Scientist: The target is a DUF433 domain-containing protein from Halobacteria: MSNTVEIVETPDVLHGQPRIEGTRLGVFMLGEMIRRGEWTAEEVIDEWDELTREHVEAVLEYYDGHPEEMEDHRRERNALLQEIDEREGNADRKQQDRSASNA

The starting nanobody, numbered sequentially, is: QVQLVEYGGGSVQAGGYLRLSCVASGSTDSIIAMGWYRQAPGKERELVASISLKGRIKYADSVKGRFTISRDNAKNTVYLQMNSLKPEDTAVYYCAALVVDPFGIRYWGQGTQVTVSS

Modelled complex:
């Protein structure tokens, strides 16, 4: 059995983001949880039964080695979060404005 | 997408207690962790307590032994029991939910004020 962990990209999975082969666990998500979030590698391994320490090490190696790609994904996430905030906030403001106009 | 609504904030005297709750709605099937963060004036938002889908619980050192997080998955609700409150616990408390697909997005509630008077 190979000891090599494979990081793969498949267009139909996680919009083509790098992930652990055979899972939907993405490099960006796990890397963010561990490097920029409140999780340790041990906690991540415990949370997902399919993960080993070797998987997490491969994820972190890829994450740390591709900072511009990770920043692109972070911008995509932040844009989605901003779109969600604008939709929610704009809907509230437009409702309030419409109510005032109709009144 | 996930929406979070906090309940239970308020003002109490030091040594008192409060219980916060947070109800999640929307695409809740993808939530892998929920928790509470707090932000005092002039400070960064910090983790207070979290509970994962598998039941792993985490507390900030400053609240261990005083605060208890629990979860009711049937109602998509997380609770924070805050006992032995101190003035230092004064902050806006935010519910958060971590959702894995597609990016691992942390969703936030609007926050609820907790004020502890000496």
């Amino acid at each position: 059995m190979s000891n090599t962990v494979e990081i793969v990209e498949t267009p139909d999975v996680l919009h083509g983001q790098p992930r652990i082969e055979g899972t939907r666990l993405g490099v960006f998500m796990l890397g963010e949880m561990i490097r920029r979030g409140e999780w340790t590698a041990e906690e991540v391994i415990d949370e997902w039964d399919e993960l080993t320490r070797e998987h997490v090490e491969a994820v972190l190696e890829y994450y740390d080695g591709h900072p511009e790609e990770m920043e692109d994904h972070r911008r995509e996430r932040n844009a989605l979060l901003q779109e969600i905030d604008e939709r929610e906030g704009n809907a509230d403001r437009k409702q309030q404005d419409r109510s005032a106009s109709n009144a | 997408q996930v929406q979070l609504v906090e309940y239970g904030g308020g003002s109490v005297q030091a040594g008192g207690y409060l219980r916060l709750s947070c109800v999640a709605s929307g695409s809740t099937d993808s939530i892998i962790a929920m928790g509470w963060y707090r932000q005092a004036p002039g400070k960064e938002r910090e983790l207070v307590a979290s509970i994962s889908l598998k039941g792993r619980i985490k507390y900030a050192d400053s609240v261990k032994g005083r605060f208890t997080i629990s979860r009711d998955n049937a109602k998509n609700t997380v609770y924070l029991q805050m006992n032995s409150l101190k003035p230092e616990d004064t902050a806006v408390y935010y519910c958060a939910a971590l959702v894995v697909d597609p990016f691992g997005i942390r969703y936030w509630g609007q926050g609820t004020q907790v004020t502890v008077s000496s």

Colleague: Every structure and binding effect here is computed, not measured.

Scientist: The first design swaps A33G in CDR1 and R106K in CDR3. Ala33 grazes the target's Trp39, and Arg106 its Leu81. Is that a predicted affinity gain?

Colleague: No, it is about unchanged, so the starting design remains the parent. Gly33 has no steady contact, while Lys106 forms a salt bridge with target Glu38. Their effects may cancel.

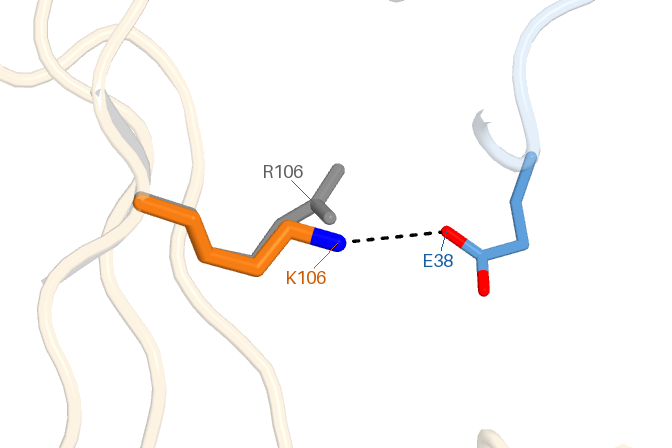
R106K beside target Glu38, with the old side chain gray, the new orange and target residues blue. Throughout, dashed lines are the polar contacts of just the one model drawn; a bond that most other predictions lack is treated as absent in the text.

Scientist: What would you anticipate from R106S with Y107D? Arg106 brushes target Leu81, and Tyr107 packs against its Ile84.

Colleague: A predicted decline. The pose shifts, Ser106 makes no steady contact, and Asp107 hardly reaches Ile84. Binder Pro102 gains packing, but Leu98, Phe103 and Ile105 each lose some. A charge probably suits that hydrophobic patch poorly.

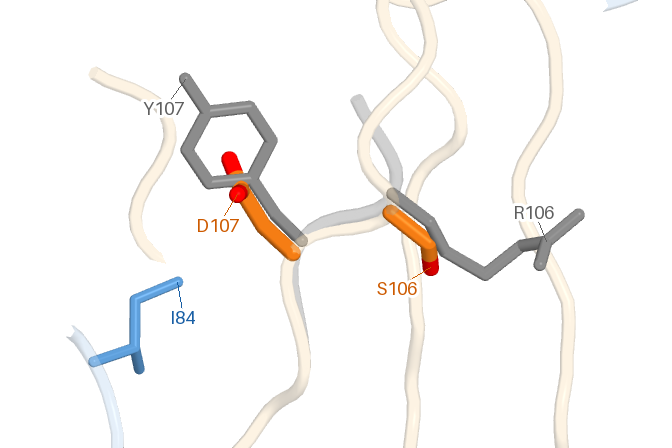
Y107D and R106S near target Ile84, with the old binder overlaid on the new pose.

Scientist: In CDR2, Leu53 and Lys54 make backbone hydrogen bonds to target Glu47. Lys54 also packs against it and pairs with Asp49. Does the binder attach better after L53S and K54L?

Colleague: It is predicted to attach far less well, with no reliable pose. Losing a positive charge beside those acids may contribute.

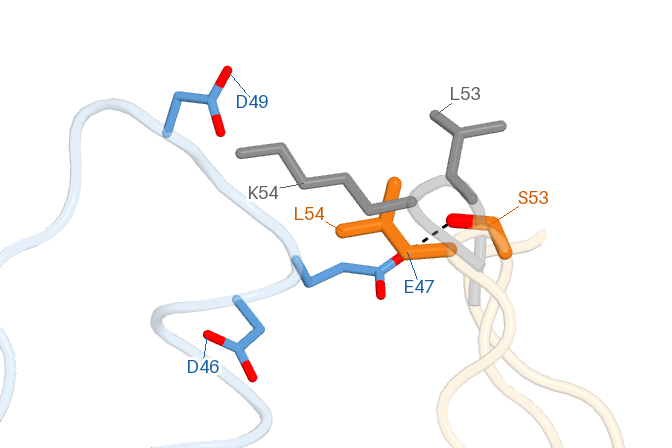
K54L and L53S near target Asp46, Glu47 and Asp49.

Scientist: Val100 rests on target Met29, and Tyr107 on its Ile84. Do V100A and Y107L favour complex formation?

Colleague: It is predicted to be essentially unaffected, so the parent stays. Ala100 still packs against Met29, Leu107 grazes target Leu81, and binder Leu47 leaves target Glu38. Smaller hydrophobic residues seem tolerated.

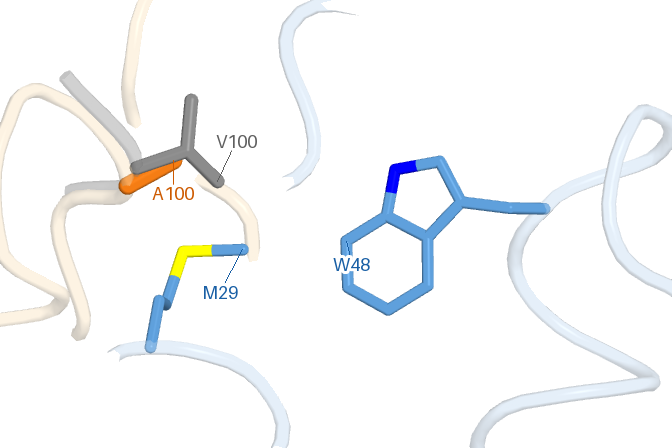
V100A near target Met29 and Trp48.

Scientist: Lys54 holds target Glu47 and Asp49, while Tyr107 meets its Ile84. Do K54G and Y107H raise affinity?

Colleague: No, predicted affinity falls sharply, and the pose is uncertain. Losing the lysine's salt bridge is again a suspect, though His107 could contribute.

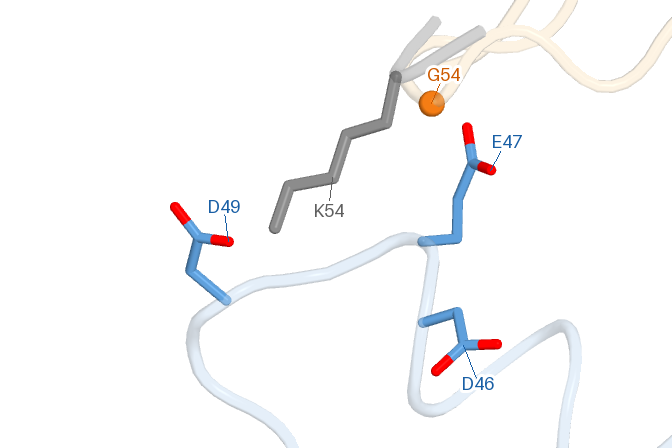
K54G near target Asp46, Glu47 and Asp49.

Scientist: Ile105 lies against the target helix at Arg77, Leu80 and Leu81. What do you expect from I105Y?

Colleague: Weaker predicted binding. Tyr105 touches the same residues, so the contacts don't explain it.

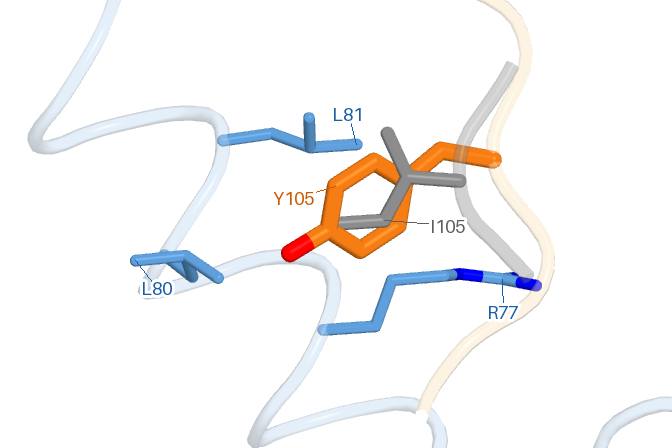
I105Y against target Arg77, Leu80 and Leu81.

Scientist: Arg56 packs against target Glu43 and pairs with Asp46, while Pro102 skims its Leu14, His15 and Gln17. Is attachment better after R56E and P102N?

Colleague: No, it is predicted to be worse, with no dependable pose. Glu56 plausibly repels the target's acids, and Asn102's share is unknown.

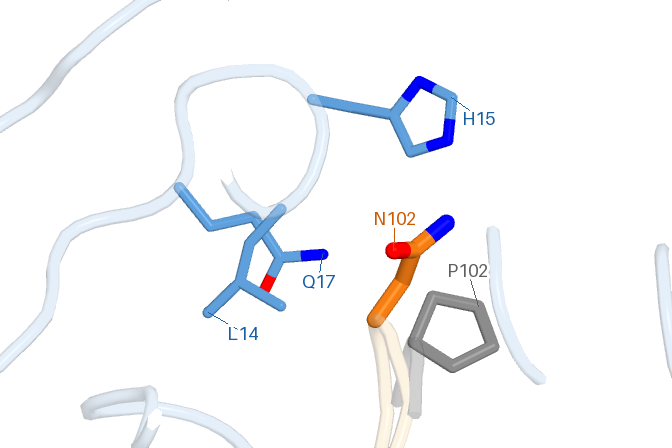
P102N near target Leu14, His15 and Gln17.

Scientist: Leu98 packs against target Met33 and Trp39, and Phe103 sits among its Gln17, Phe28, Glu76, Arg77 and Leu80. Do L98V and F103D favour the complex?

Colleague: It is strongly disfavoured in the prediction, with no convincing pose. Trading an enclosed ring for a small charged group is probably costly, and valine may fit poorly too.

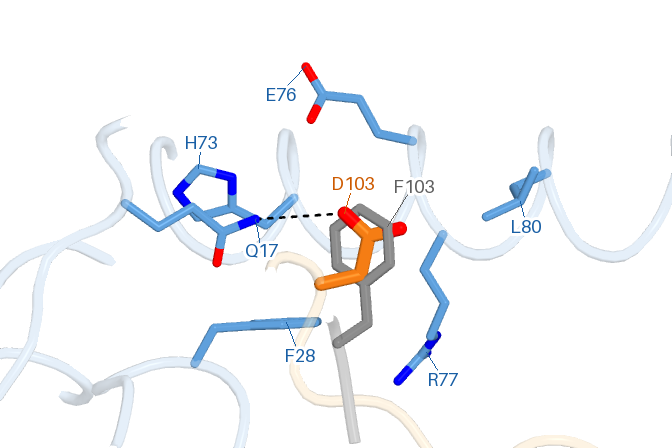
F103D among target Gln17, Phe28, His73, Glu76, Arg77 and Leu80.

Scientist: Do L98I and Y107F bring an affinity gain? Leu98 meets target Met33 and Trp39, and Tyr107 its Ile84.

Colleague: No, predicted affinity drops, and the pose is doubtful. Both swaps are conservative, but isoleucine, like valine, branches near the backbone, which may not suit position 98.

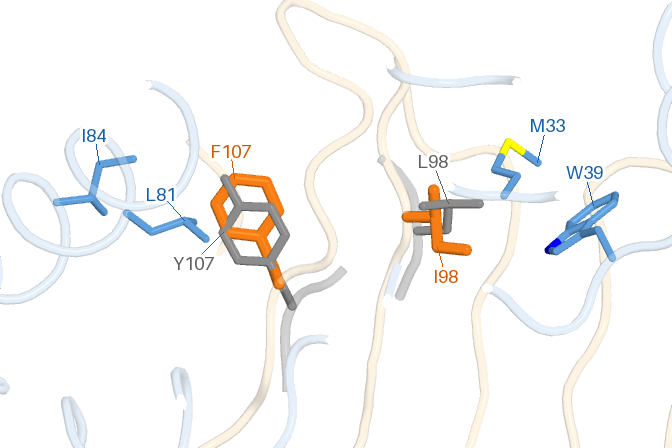
L98I and Y107F near target Met33, Trp39, Leu81 and Ile84.

Scientist: Ala33 grazes target Trp39, and Ser52 hydrogen-bonds to its Glu47. What would A33T with S52R do?

Colleague: A large decline is predicted, without a trustworthy pose. Arginine complements the target's charge, but there may be room only for a small hydrogen-bonding group. Thr33 could crowd the site too.

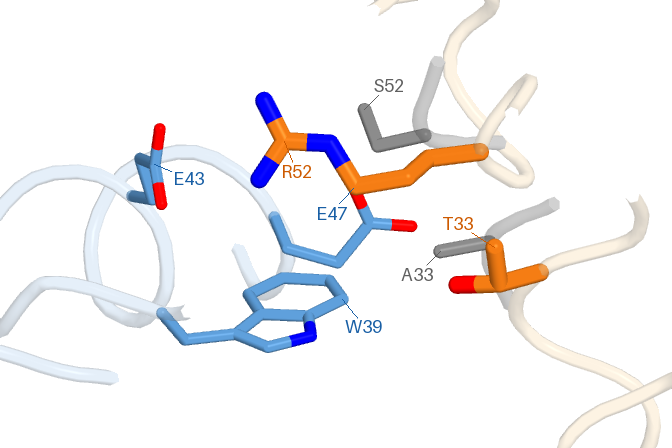
S52R and A33T near target Trp39, Glu43 and Glu47.

Scientist: Arg56 forms a salt bridge with target Asp46. Lys58 forms one with its Glu43 and hydrogen-bonds to the backbone of Glu38. Does the binder hold better with R56Y and K58Y?

Colleague: It is predicted to hold far less well, and its placement is uncertain. Tyrosines cannot replace those salt bridges, which likely matters on this acidic surface.

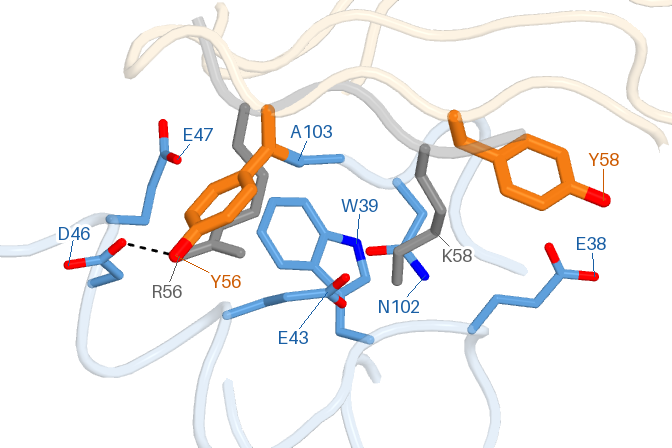
R56Y and K58Y near target Glu38, Trp39, Glu43, Asp46 and Glu47.

Scientist: Arg106 only brushes target Leu81. Does R106K alone favour complex formation?

Colleague: Yes, the prediction favours it, and this becomes the parent. Lys106 pairs with target Glu38, which probably explains the gain. It also suggests that A33G offset that benefit earlier.

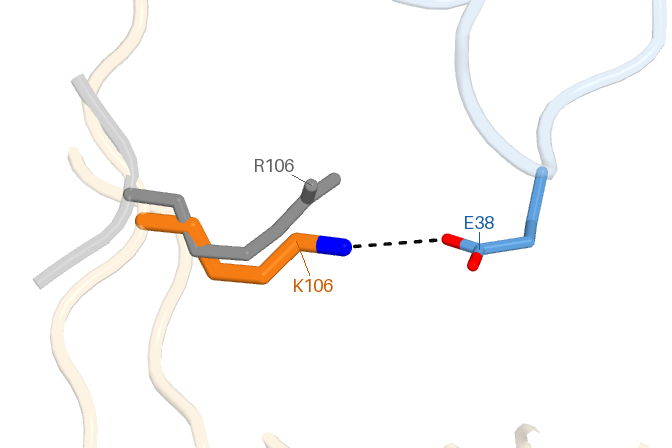
R106K beside target Glu38.

Scientist: In this parent, Leu98 touches target Met33 and Trp39, and Phe103 its Phe28, His73, Glu76, Arg77 and Leu80. Do L98M and F103V improve affinity?

Colleague: No, predicted affinity is lower. Met98 keeps only Met33, and Val103 only Arg77. Valine is probably too small for that pocket, though the swaps aren't separated.

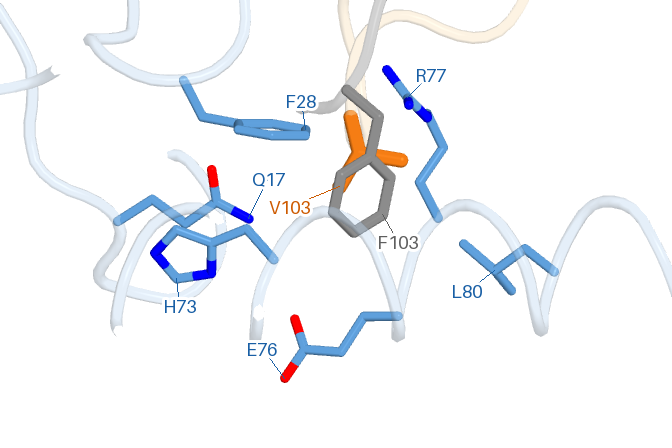
F103V among target Gln17, Phe28, His73, Glu76, Arg77 and Leu80.

Scientist: What do you anticipate from P102G with F103Y? Pro102 now packs against target Leu14 and His15, and Phe103 fills that pocket.

Colleague: A predicted improvement, giving a new parent. Tyr103 keeps the ring's packing and adds a hydrogen bond to target Glu76. Gly102 makes only glancing contacts, and binder Ile32 gains packing on target Glu47. The hydroxyl is a plausible cause, but glycine's flexibility may also help.

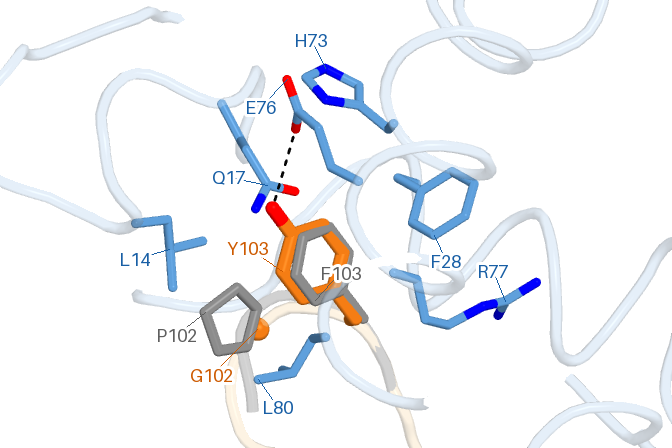
F103Y and P102G near target Leu14, Phe28, His73, Glu76, Arg77 and Leu80.

Scientist: Tyr107 now only grazes target Ile84. Is attachment better after Y107D?

Colleague: No, it is predicted to be far worse. Asp107 has no steady contact, binder Ile32 loses target Trp39 and Glu47, and binder Val100 loses target Trp48. Tyrosine may support the loop's shape, or the new charge may be unwelcome near an acidic target.

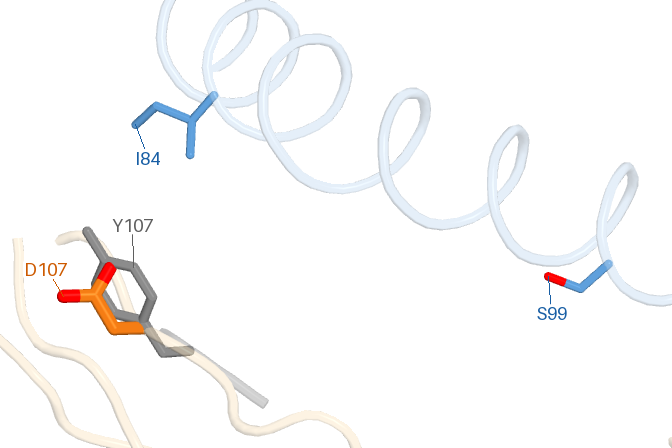
Y107D near target Ile84 and Ser99.

Scientist: Ser52 hydrogen-bonds to target Glu47, and Tyr103 to its Glu76 from within the pocket. Do S52D and Y103R favour the complex?

Colleague: They are predicted to disfavour it strongly, leaving no credible pose. Asp52 would face another acid, and Arg103 would bring a charge close to target Arg77. Either could be responsible.

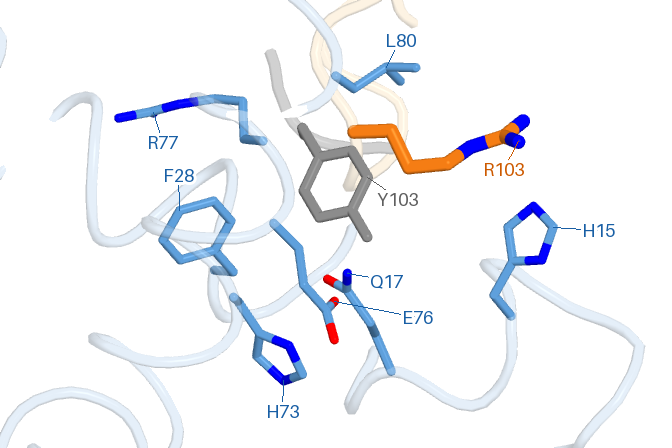
Y103R among target Phe28, His73, Glu76, Arg77 and Leu80.

Scientist: Are S52V and G104F a gain in affinity? Ser52 bonds to target Glu47, and Gly104 skims its Met29 and Arg77.

Colleague: No, predicted affinity falls steeply. Val52 packs against target Trp39 and Phe104 against its Glu32 and Met33, but the pose shifts. Binder Ile32 loses target Glu47, and binder Tyr37 loses target Glu38. The lost hydroxyl or the added bulk may dislodge the binder.

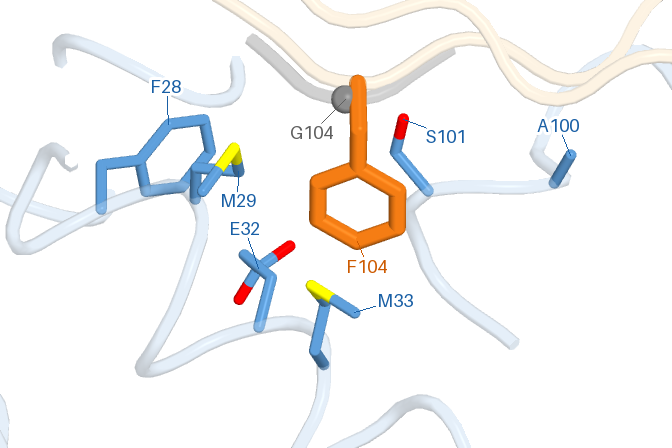
G104F near target Phe28, Met29, Glu32 and Met33.

Scientist: Leu98 packs against target Met33 and Trp39, while Gly102 brushes its Leu14, Gln17 and Met29. What follows from L98I with G102L?

Colleague: A large predicted decline. Leu102 packs against target Leu14, His15 and Gln17, but Ile98 loses Met33 and scarcely reaches Trp39. Branching at 98 is again suspect, though leucine may also suit that partly polar loop poorly.

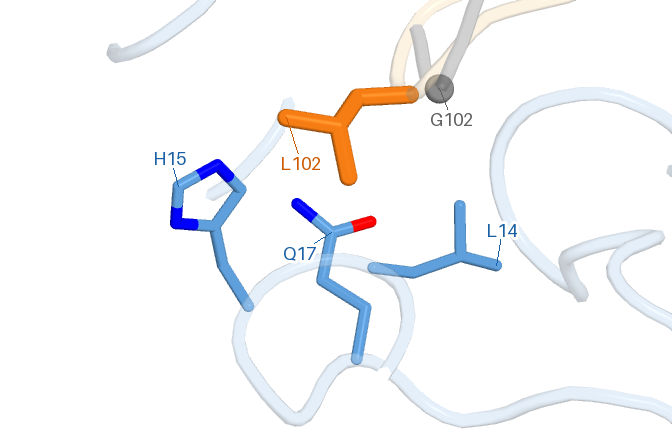
G102L beside target Leu14, His15 and Gln17.

Scientist: Starting from those same contacts, does the binder attach better with L98M and G102Q?

Colleague: Yes, it is predicted to, and this becomes the parent. Met98 retains target Met33, while Gln102 packs against its Leu14 and His15 and hydrogen-bonds to His15. Binder Val100 loses target Trp48. Glutamine's reach and polar tip may explain the gain, but neither swap appears alone.

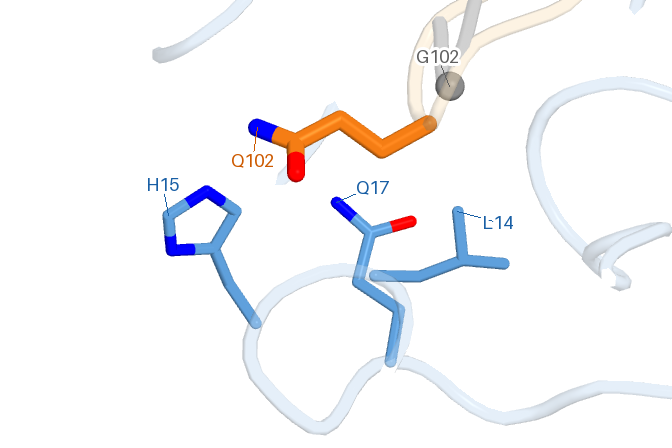
G102Q beside target Leu14, His15 and Gln17.

Scientist: Which design is best overall?

Colleague: That last one, carrying L98M, P102Q, F103Y and R106K. It is predicted to bind far better than the start, with a confidently modelled interface: QVQLVEYGGGSVQAGGYLRLSCVASGSTDSIIAMGWYRQAPGKERELVASISLKGRIKYADSVKGRFTISRDNAKNTVYLQMNSLKPEDTAVYYCAAMVVDQYGIKYWGQGTQVTVSS

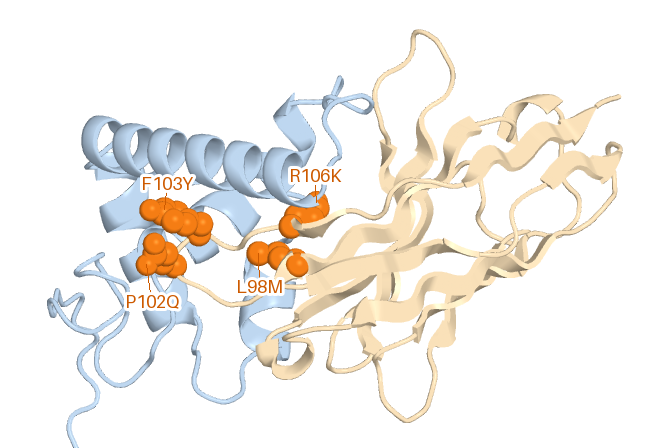
The final complex, with the target pale blue, the binder pale orange and side chains that differ from the start as orange spheres.

Scientist: What does this target want from a binder?

Colleague: The predictions favour a CDR2 with a small hydrogen-bonding serine at 52 and positive residues at 54, 56 and 58, facing target Glu43, Asp46, Glu47 and Asp49.

In CDR3, they favour an aromatic ring at 103, with tyrosine reaching target Glu76, and isoleucine at 105 against the same helix. Leucine or methionine at 98 and a small hydrophobic residue at 100 cover target Met33 and Met29. Glutamine suits 102, and lysine beats arginine at 106, although its salt bridge is not evident in the final model.

They argue against aspartate at 107 and tyrosine at 105. Less certainly, since those swaps come in pairs, they argue against removing CDR2's positive charges, replacing Ser52, branching near the backbone at 98, small or charged residues at 103, and bulk at 104.